Side-chain swaps in a minibinder against a Rhizobium CdiA protein

The target was a tRNA nuclease CdiA C-terminal domain-containing protein from Rhizobium.

Target sequence: MQPEDFSATTKSKCYGALSSFAVLAKGESVGANGGSIIASSLKGVSQEEIQFAYDSATSGNKVVILGGSKSQGLDFLINDQRFELATVSKNSTVTVQRSILEKIDSKTRVASGASIVIDGRAANLSRGTAEQAMKNVMSDALYDQNAPTITIYTAQGKLVYSYPK

Starting binder: SMKKLIKELIKIAKKQKDKYTLEELLELIMEYSMKSGLKSGMTEDQAFEAFKKVIPVVGFYMIFNGLDEDDEDEDEDDEDD

Predicted starting complex, target first:
Amino acid sequence: MQPEDFSATTKSKCYGALSSFAVLAKGESVGANGGSIIASSLKGVSQEEIQFAYDSATSGNKVVILGGSKSQGLDFLINDQRFELATVSKNSTVTVQRSILEKIDSKTRVASGASIVIDGRAANLSRGTAEQAMKNVMSDALYDQNAPTITIYTAQGKLVYSYPK
Amino acid sequence: SMKKLIKELIKIAKKQKDKYTLEELLELIMEYSMKSGLKSGMTEDQAFEAFKKVIPVVGFYMIFNGLDEDDEDEDEDDEDD
Repeated sequence: MQPEDFSATTKSKCYGALSSFAVLAKGESVGANGGSIIASSLKGVSQEEIQFAYDSATSGNKVVILGGSKSQGLDFLINDQRFELATVSKNSTVTVQRSILEKIDSKTRVASGASIVIDGRAANLSRGTAEQAMKNVMSDALYDQNAPTITIYTAQGKLVYSYPK
Repeated sequence: SMKKLIKELIKIAKKQKDKYTLEELLELIMEYSMKSGLKSGMTEDQAFEAFKKVIPVVGFYMIFNGLDEDDEDEDEDDEDD
């Protein structure tokens, strides 16, 4: 086997991945779990945001990418519910806390009524760090009865917070 | 880095888009991504996992006409190693 070549078994797996991508990318809702993904434009959408949308679709969800702005993050629909995504780059309480508070106070998010998703998996965000960040958020005056639902993806699973009654 | 690899693959796809079908372009991207991973010292399994992350980003750019857009103002993060 050549040093830069790869085995026939691995080639077969690669072709399988290409085939699965092609089916999903044609807007057909026939991934293994029945998900789909549609976009009108990818302008302003980061690589991490595309990956998040793809992972959601392969998990069986209906995803619509509404477009992005580098100043506003990604807007998209998952199963007809509107979300704004922020991808955090550090396993840091302050980083997560600030990202959430900025989204709570964002004019664009408030106007749209979107829920908040924080994806910390690429930064290996720990559950404990996410829980502490949310504890700090819940103590902030910006977190009140009008706060959206907040979902945080950590290395140990996702956390979902809704304002208590 | 993964971002640099994706930028290179998008550049290759833009240059070759008039010569090849979508399926042929995806195959070129597969070959480049896998060989780049192996050259960098990855195992075949590691290179395959990287390729799986690459394909949706490059593929959706190709399908949704992202190849014709200027993307100079994204991915300008400092990625220090």

All structures and binding outcomes here were predicted by computer, and none was measured.

Design 1. The starting binder received Met30Ile and Lys39Met, both in its second helix, and the pair was predicted to destabilize the complex severely. Met30 had rested against Cys14, Tyr15 and Leu18 on a target helix, and Lys39 against the target's Glu4. The variant could not be placed reliably, so its contacts were unknown. A shorter, beta-branched isoleucine may have fitted poorly where flexible methionine had reached, but either swap could have been responsible. The starting binder remained the working design.

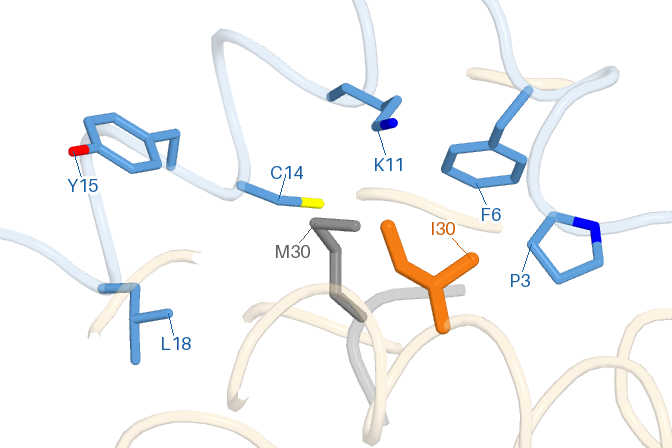
Met30Ile near target Phe6, Cys14, Tyr15 and Leu18, with the old side chain in gray, the new one in orange and target residues in blue. Only one of the repeated predictions is pictured each time, with dashes for its possible hydrogen bonds; a bond that most other predictions lack is treated as absent in the text.

Design 2. With Ile55Ala in its third helix, the binder was predicted to bind far more weakly. Ile55 had covered the target's Leu18 and Phe21, and no trustworthy binding arrangement emerged with alanine. A methyl group probably left too much of this hydrophobic patch uncovered. The swap was dropped.

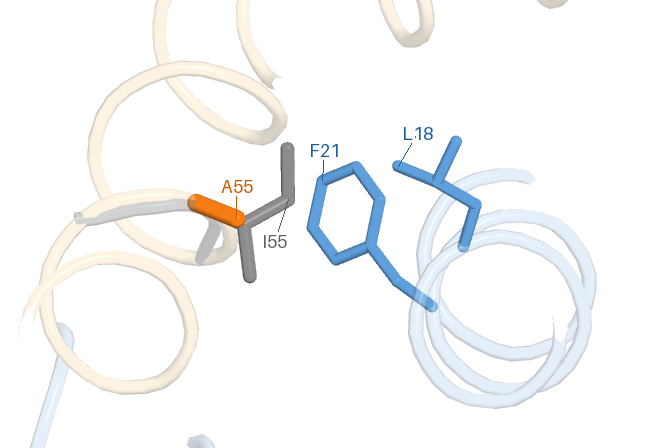
Ile55Ala beside target Leu18 and Phe21.

Design 3. Leu38Tyr in the second helix and Phe64Pro in the third were together expected to reduce affinity. Leu38 had touched the target's Glu4 and Phe6, whereas tyrosine lay against its Met1 and hydrogen-bonded to that backbone. Pro64 kept none of phenylalanine's contact with target Ala39 and Leu42. The binder also shifted, bringing its Leu22 onto target Tyr15 and Leu18 and taking its Leu26 off target Phe21. Proline, which disrupts helices, was a plausible culprit, although it was not tested alone. Neither swap was kept.

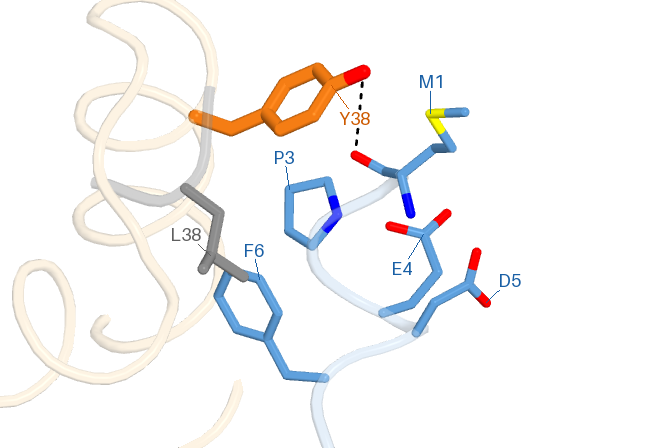
Leu38Tyr with target Met1, Glu4 and Phe6.

Design 4. Phe51His and Pro56Leu, both in the third helix, were predicted to destabilize the complex. Phe51 had sat against the target's Cys14 and Leu18, and Pro56 against its Tyr54. The new placement was too uncertain to interpret. Polar histidine may have suited that nonpolar surface poorly, or replacing proline may have altered the shape of the helix. The working design stayed as it was.

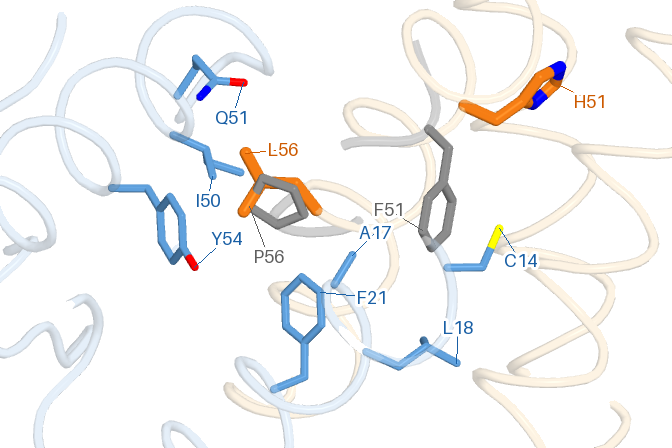
Phe51His and Pro56Leu with target Cys14, Leu18 and Tyr54.

Design 5. Ile55Leu and Tyr61Arg, also in the third helix, were expected to enhance affinity. Leu55 held on to the target's Leu18 and Phe21 and additionally reached Ala17. Arg61 preserved tyrosine's contact with target Ile50 and its hydrogen bond to the target's Val45 backbone, while giving up Leu42. Elsewhere, binder Leu26 lost touch with target Leu18. Leucine branches farther from the backbone than isoleucine and may have filled the patch better, though the credit could not be divided between the swaps. This became the working design.

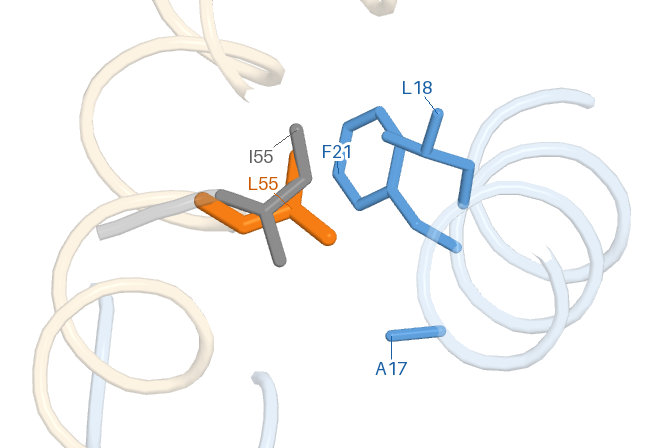
Ile55Leu next to target Ala17, Leu18 and Phe21.

Design 6. Carrying Phe60Val in the third helix and Asp71Trp in its acidic tail, the binder was predicted to bind more weakly. Phe60 had spanned the target's Phe21, Ala25, Ile37 and Tyr54, but valine met Leu42 and Ile50 instead. Contacts along the binder's first two helices also rearranged. Position 71 had no lasting target contact before or after, which suggested, without proving, that valine's short reach was the problem. Both swaps were discarded.

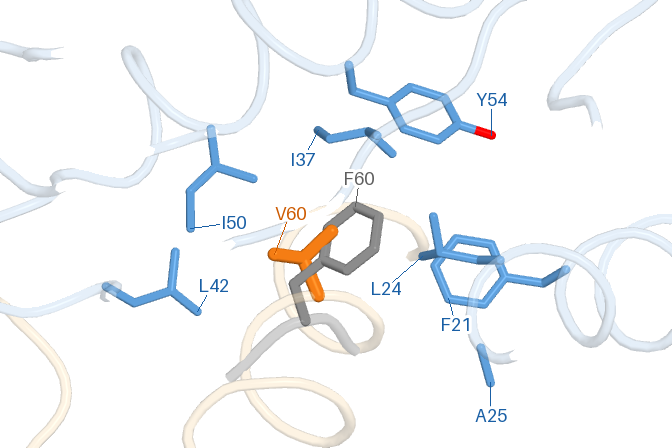
Phe60Val among target Phe21, Ala25, Ile37, Leu42, Ile50 and Tyr54.

Design 7. Glu44Lys, near the start of the third helix, was expected to reduce affinity. Glutamate had nestled against the target's Phe6, Ser7 and Thr10, hydrogen-bonding to the Ser7 backbone and the Ser7 and Thr10 side chains. Lysine only grazed these residues. A carboxylate can accept hydrogen bonds from a backbone amide and from hydroxyls, while lysine's ammonium group cannot, which probably explained the loss. Glu44 was retained.

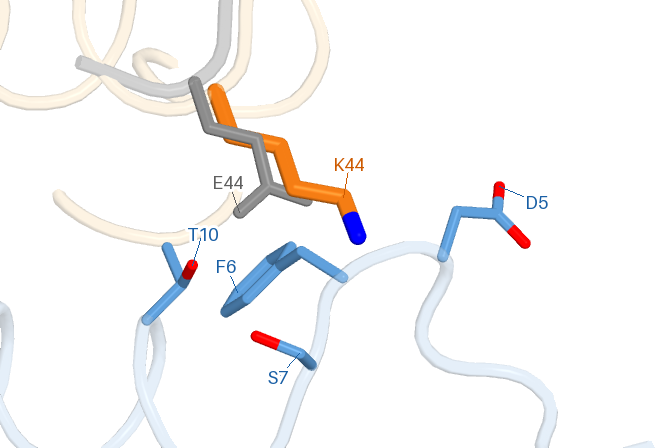
Glu44Lys facing target Phe6, Ser7 and Thr10.

Design 8. Phe64Tyr, toward the far end of the same helix, was predicted to stabilize the complex. Phenylalanine had contacted the target's Ile38, Ala39 and Leu42. Tyrosine lay against Ala39, Ser40 and Leu42 and added a hydrogen bond to the backbone of Ala39, in a target strand. Binder Lys53 and Val57 also picked up target Gln51, while binder Met30 lost Leu18. The likely benefit was a hydroxyl that satisfied a backbone group while the ring continued to bury nonpolar surface. Tyr64 joined the working design.

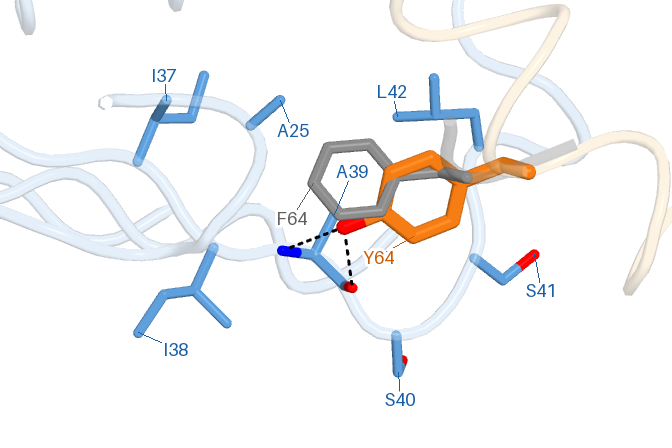
Phe64Tyr alongside target Ile38, Ala39, Ser40 and Leu42.

Design 9. Glu27Leu and Leu38Phe, both in the second helix, left predicted affinity about the same. Position 27 merely brushed the target's Tyr15 and Leu18 with either side chain. Leu38 had been only marginally in touch with target Asp5 and Phe6, and phenylalanine settled more firmly on Phe6. Extra hydrophobicity at these loosely engaged positions apparently added little, and neither swap was carried forward.

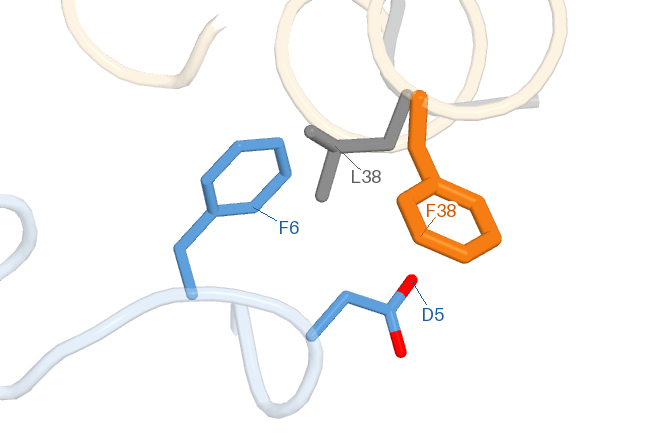
Leu38Phe near target Asp5 and Phe6.

Design 10. With Ile12Leu in the first helix and Phe60Leu in the third, the binder was predicted to bind more tightly. Neither residue at position 12 made persistent contact with the target. Leu60 kept target Phe21 and Ile37 but let go of Ala25, Leu42 and Tyr54, and binder Tyr64 gained target Ile38. Leucine may have been long enough to reach the residues valine had missed, yet compact enough to let Tyr64 settle. The contacts alone did not establish this, and Ile12Leu could have acted through the binder's fold. Both swaps entered the working design.

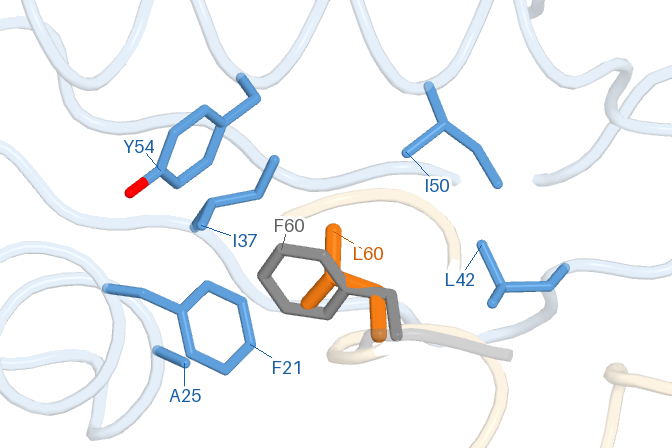
Phe60Leu among target Phe21, Ala25, Ile37, Leu42 and Tyr54.

Design 11. Glu72Leu, in the tail, was predicted to leave the stability of the complex essentially unchanged. Glutamate had sat near the like-charged Glu48 of the target, whereas leucine touched its Gly44. Binder Arg61, whose hydrogen bond to the target's Val45 backbone had lapsed, regained it, and binder Asp73 bonded to the backbone of target Gln47. These favorable-looking changes did not explain the flat result, though an exposed, mobile tail may contribute little. The swap was not kept.

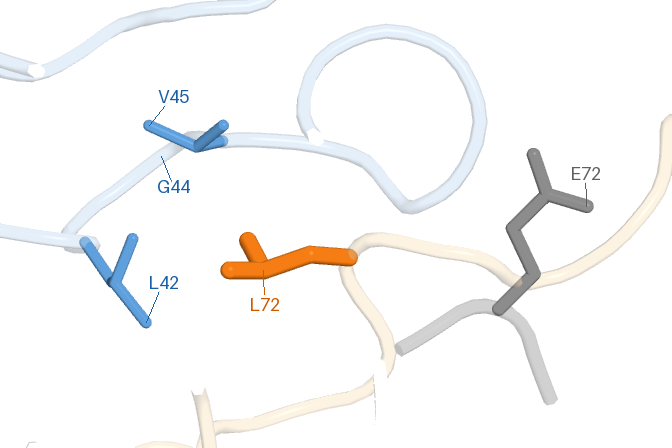
Glu72Leu near target Leu42, Gly44 and Val45, with the old binder superimposed on the new pose.

Design 12. Glu44Ser and Val57Ala, both in the third helix, were predicted to destabilize the complex. Serine touched only the target's Thr10 and made none of glutamate's hydrogen bonds. Ala57 kept target Qln47's neighbourhood, contacting Gln47 and Ile50, but lost valine's contact with Gln51, and the backbone hydrogen bond of binder Lys53 moved from target Gln51 to Gln47. Serine was probably too short to replace glutamate, in keeping with the cost of losing those bonds in design 7, although the smaller residue at 57 may have contributed. Both were set aside.

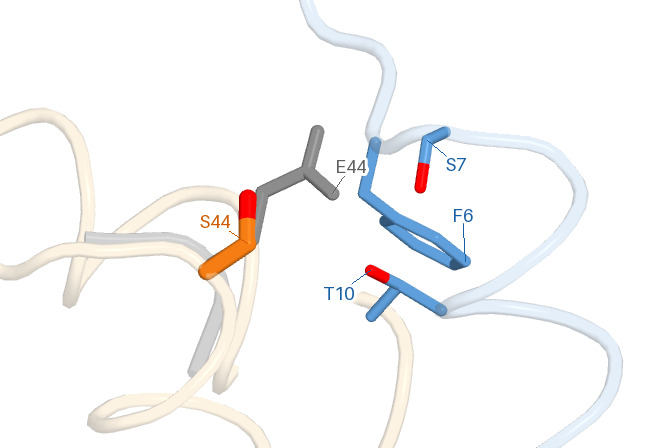
Glu44Ser facing target Phe6, Ser7 and Thr10.

Design 13. Arg61Leu in the third helix and Asp70Phe in the tail were expected to make no real difference to affinity. Position 61 traded the target's Ile50 for Leu42, and Phe70 reached target Gln47, where aspartate had had no regular partner. Unless the swaps offset each other, a positive charge at 61 seemed dispensable. The working design was unchanged.

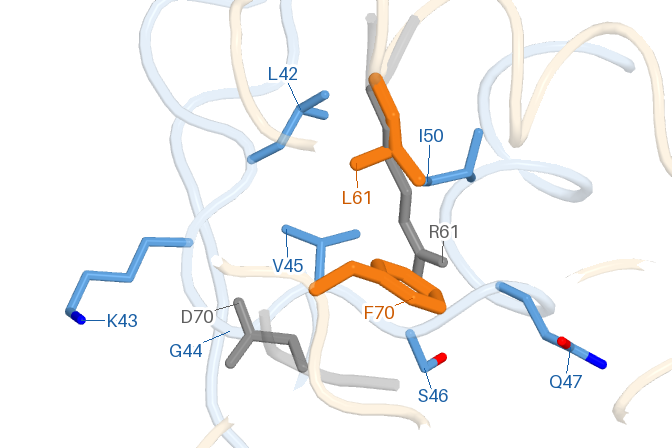
Arg61Leu and Asp70Phe with target Leu42, Gln47 and Ile50.

Design 14. With Asp70Gln and Asp80Gln in its tail, the binder was predicted to bind about as tightly as before. Unlike aspartate, Gln70 hydrogen-bonded to the target backbone at Leu42 and Val45, while position 80 remained unengaged. The new bonds may only have repaid the cost of displacing water and ordering a flexible segment. Neither swap was adopted.

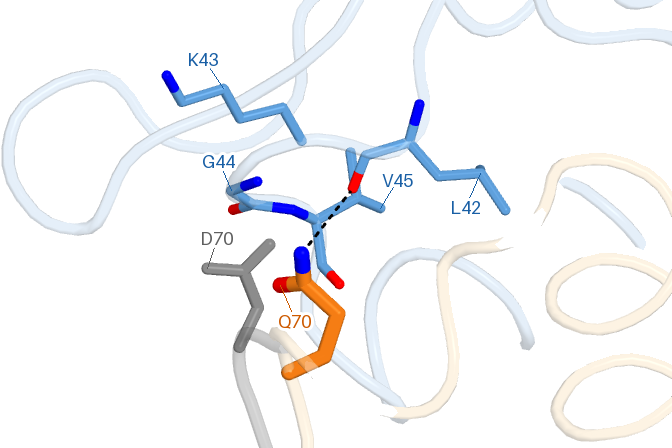
Asp70Gln beside target Leu42, Lys43, Gly44 and Val45.

Design 15. Leu60Phe and Arg61Tyr, which restored the starting residues at both positions, were expected to reduce affinity sharply. Phe60 added the target's Tyr54 to its contacts with Phe21 and Ile37, but Tyr61 lost arginine's contact with target Ile50 and only skimmed Leu42. The binder shifted, separating its Tyr64 from target Ile38 and its Leu26 from target Leu18. Two neighboring rings may have crowded this region once Leu55 and Tyr64 were present, though the contacts did not fully account for the size of the drop. The working design kept Leu60 and Arg61.

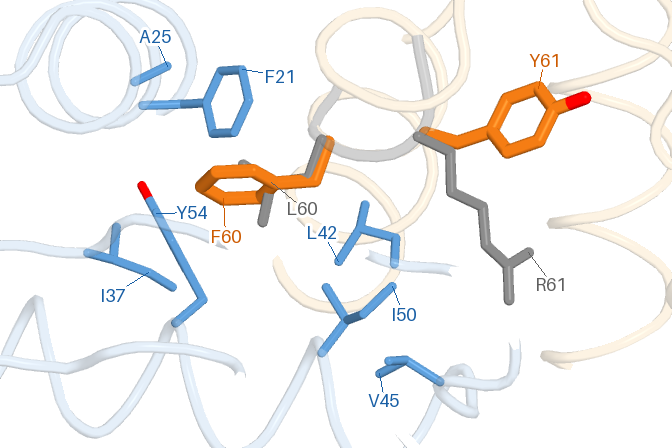
Leu60Phe and Arg61Tyr with target Phe21, Ile37, Leu42, Ile50 and Tyr54.

The best overall was design 10, which carried Ile12Leu, Ile55Leu, Phe60Leu, Tyr61Arg and Phe64Tyr. Its interface was modelled with confidence, and it was predicted to bind far more tightly than the starting binder.

Final binder: SMKKLIKELIKLAKKQKDKYTLEELLELIMEYSMKSGLKSGMTEDQAFEAFKKVLPVVGLRMIYNGLDEDDEDEDEDDEDD

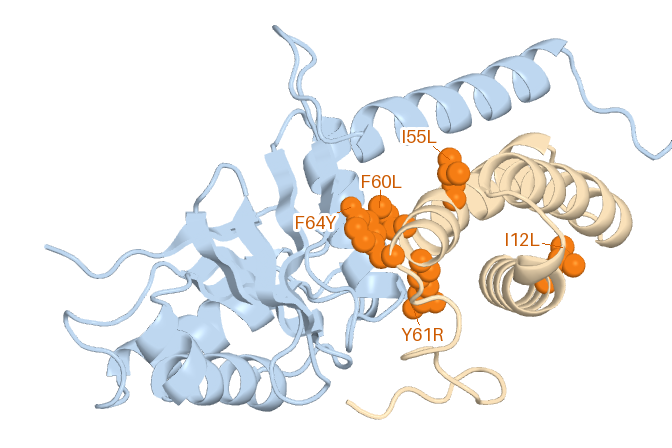
The final complex, with the target in pale blue, the binder in pale orange and side chains that differ from the start as orange spheres.

Against this target, the predictions favored nonpolar cover for the helix face bearing Cys14, Ala17, Leu18 and Phe21, supplied by binder Leu26, Met30, Phe51, Leu55 and Leu60. Leucine was the preferred residue at 55 and 60, though each arrived with a second swap. Polar anchors flanked that core: a carboxylate at binder position 44 for target Ser7 and Thr10, and a tyrosine at 64 for the target's Ala39 backbone, both supported by single swaps. Binder Val57 and Arg61 covered target Ile50, and leucine also appeared tolerable at 61.

The predictions argued against alanine at binder position 55 and lysine at 44. On the less direct evidence of paired swaps, they also disfavored isoleucine at 30, serine at 44, histidine at 51, valine at 60, proline at 64 and a return to aromatic residues at both 60 and 61. Extra contacts from the acidic tail brought no predicted gain.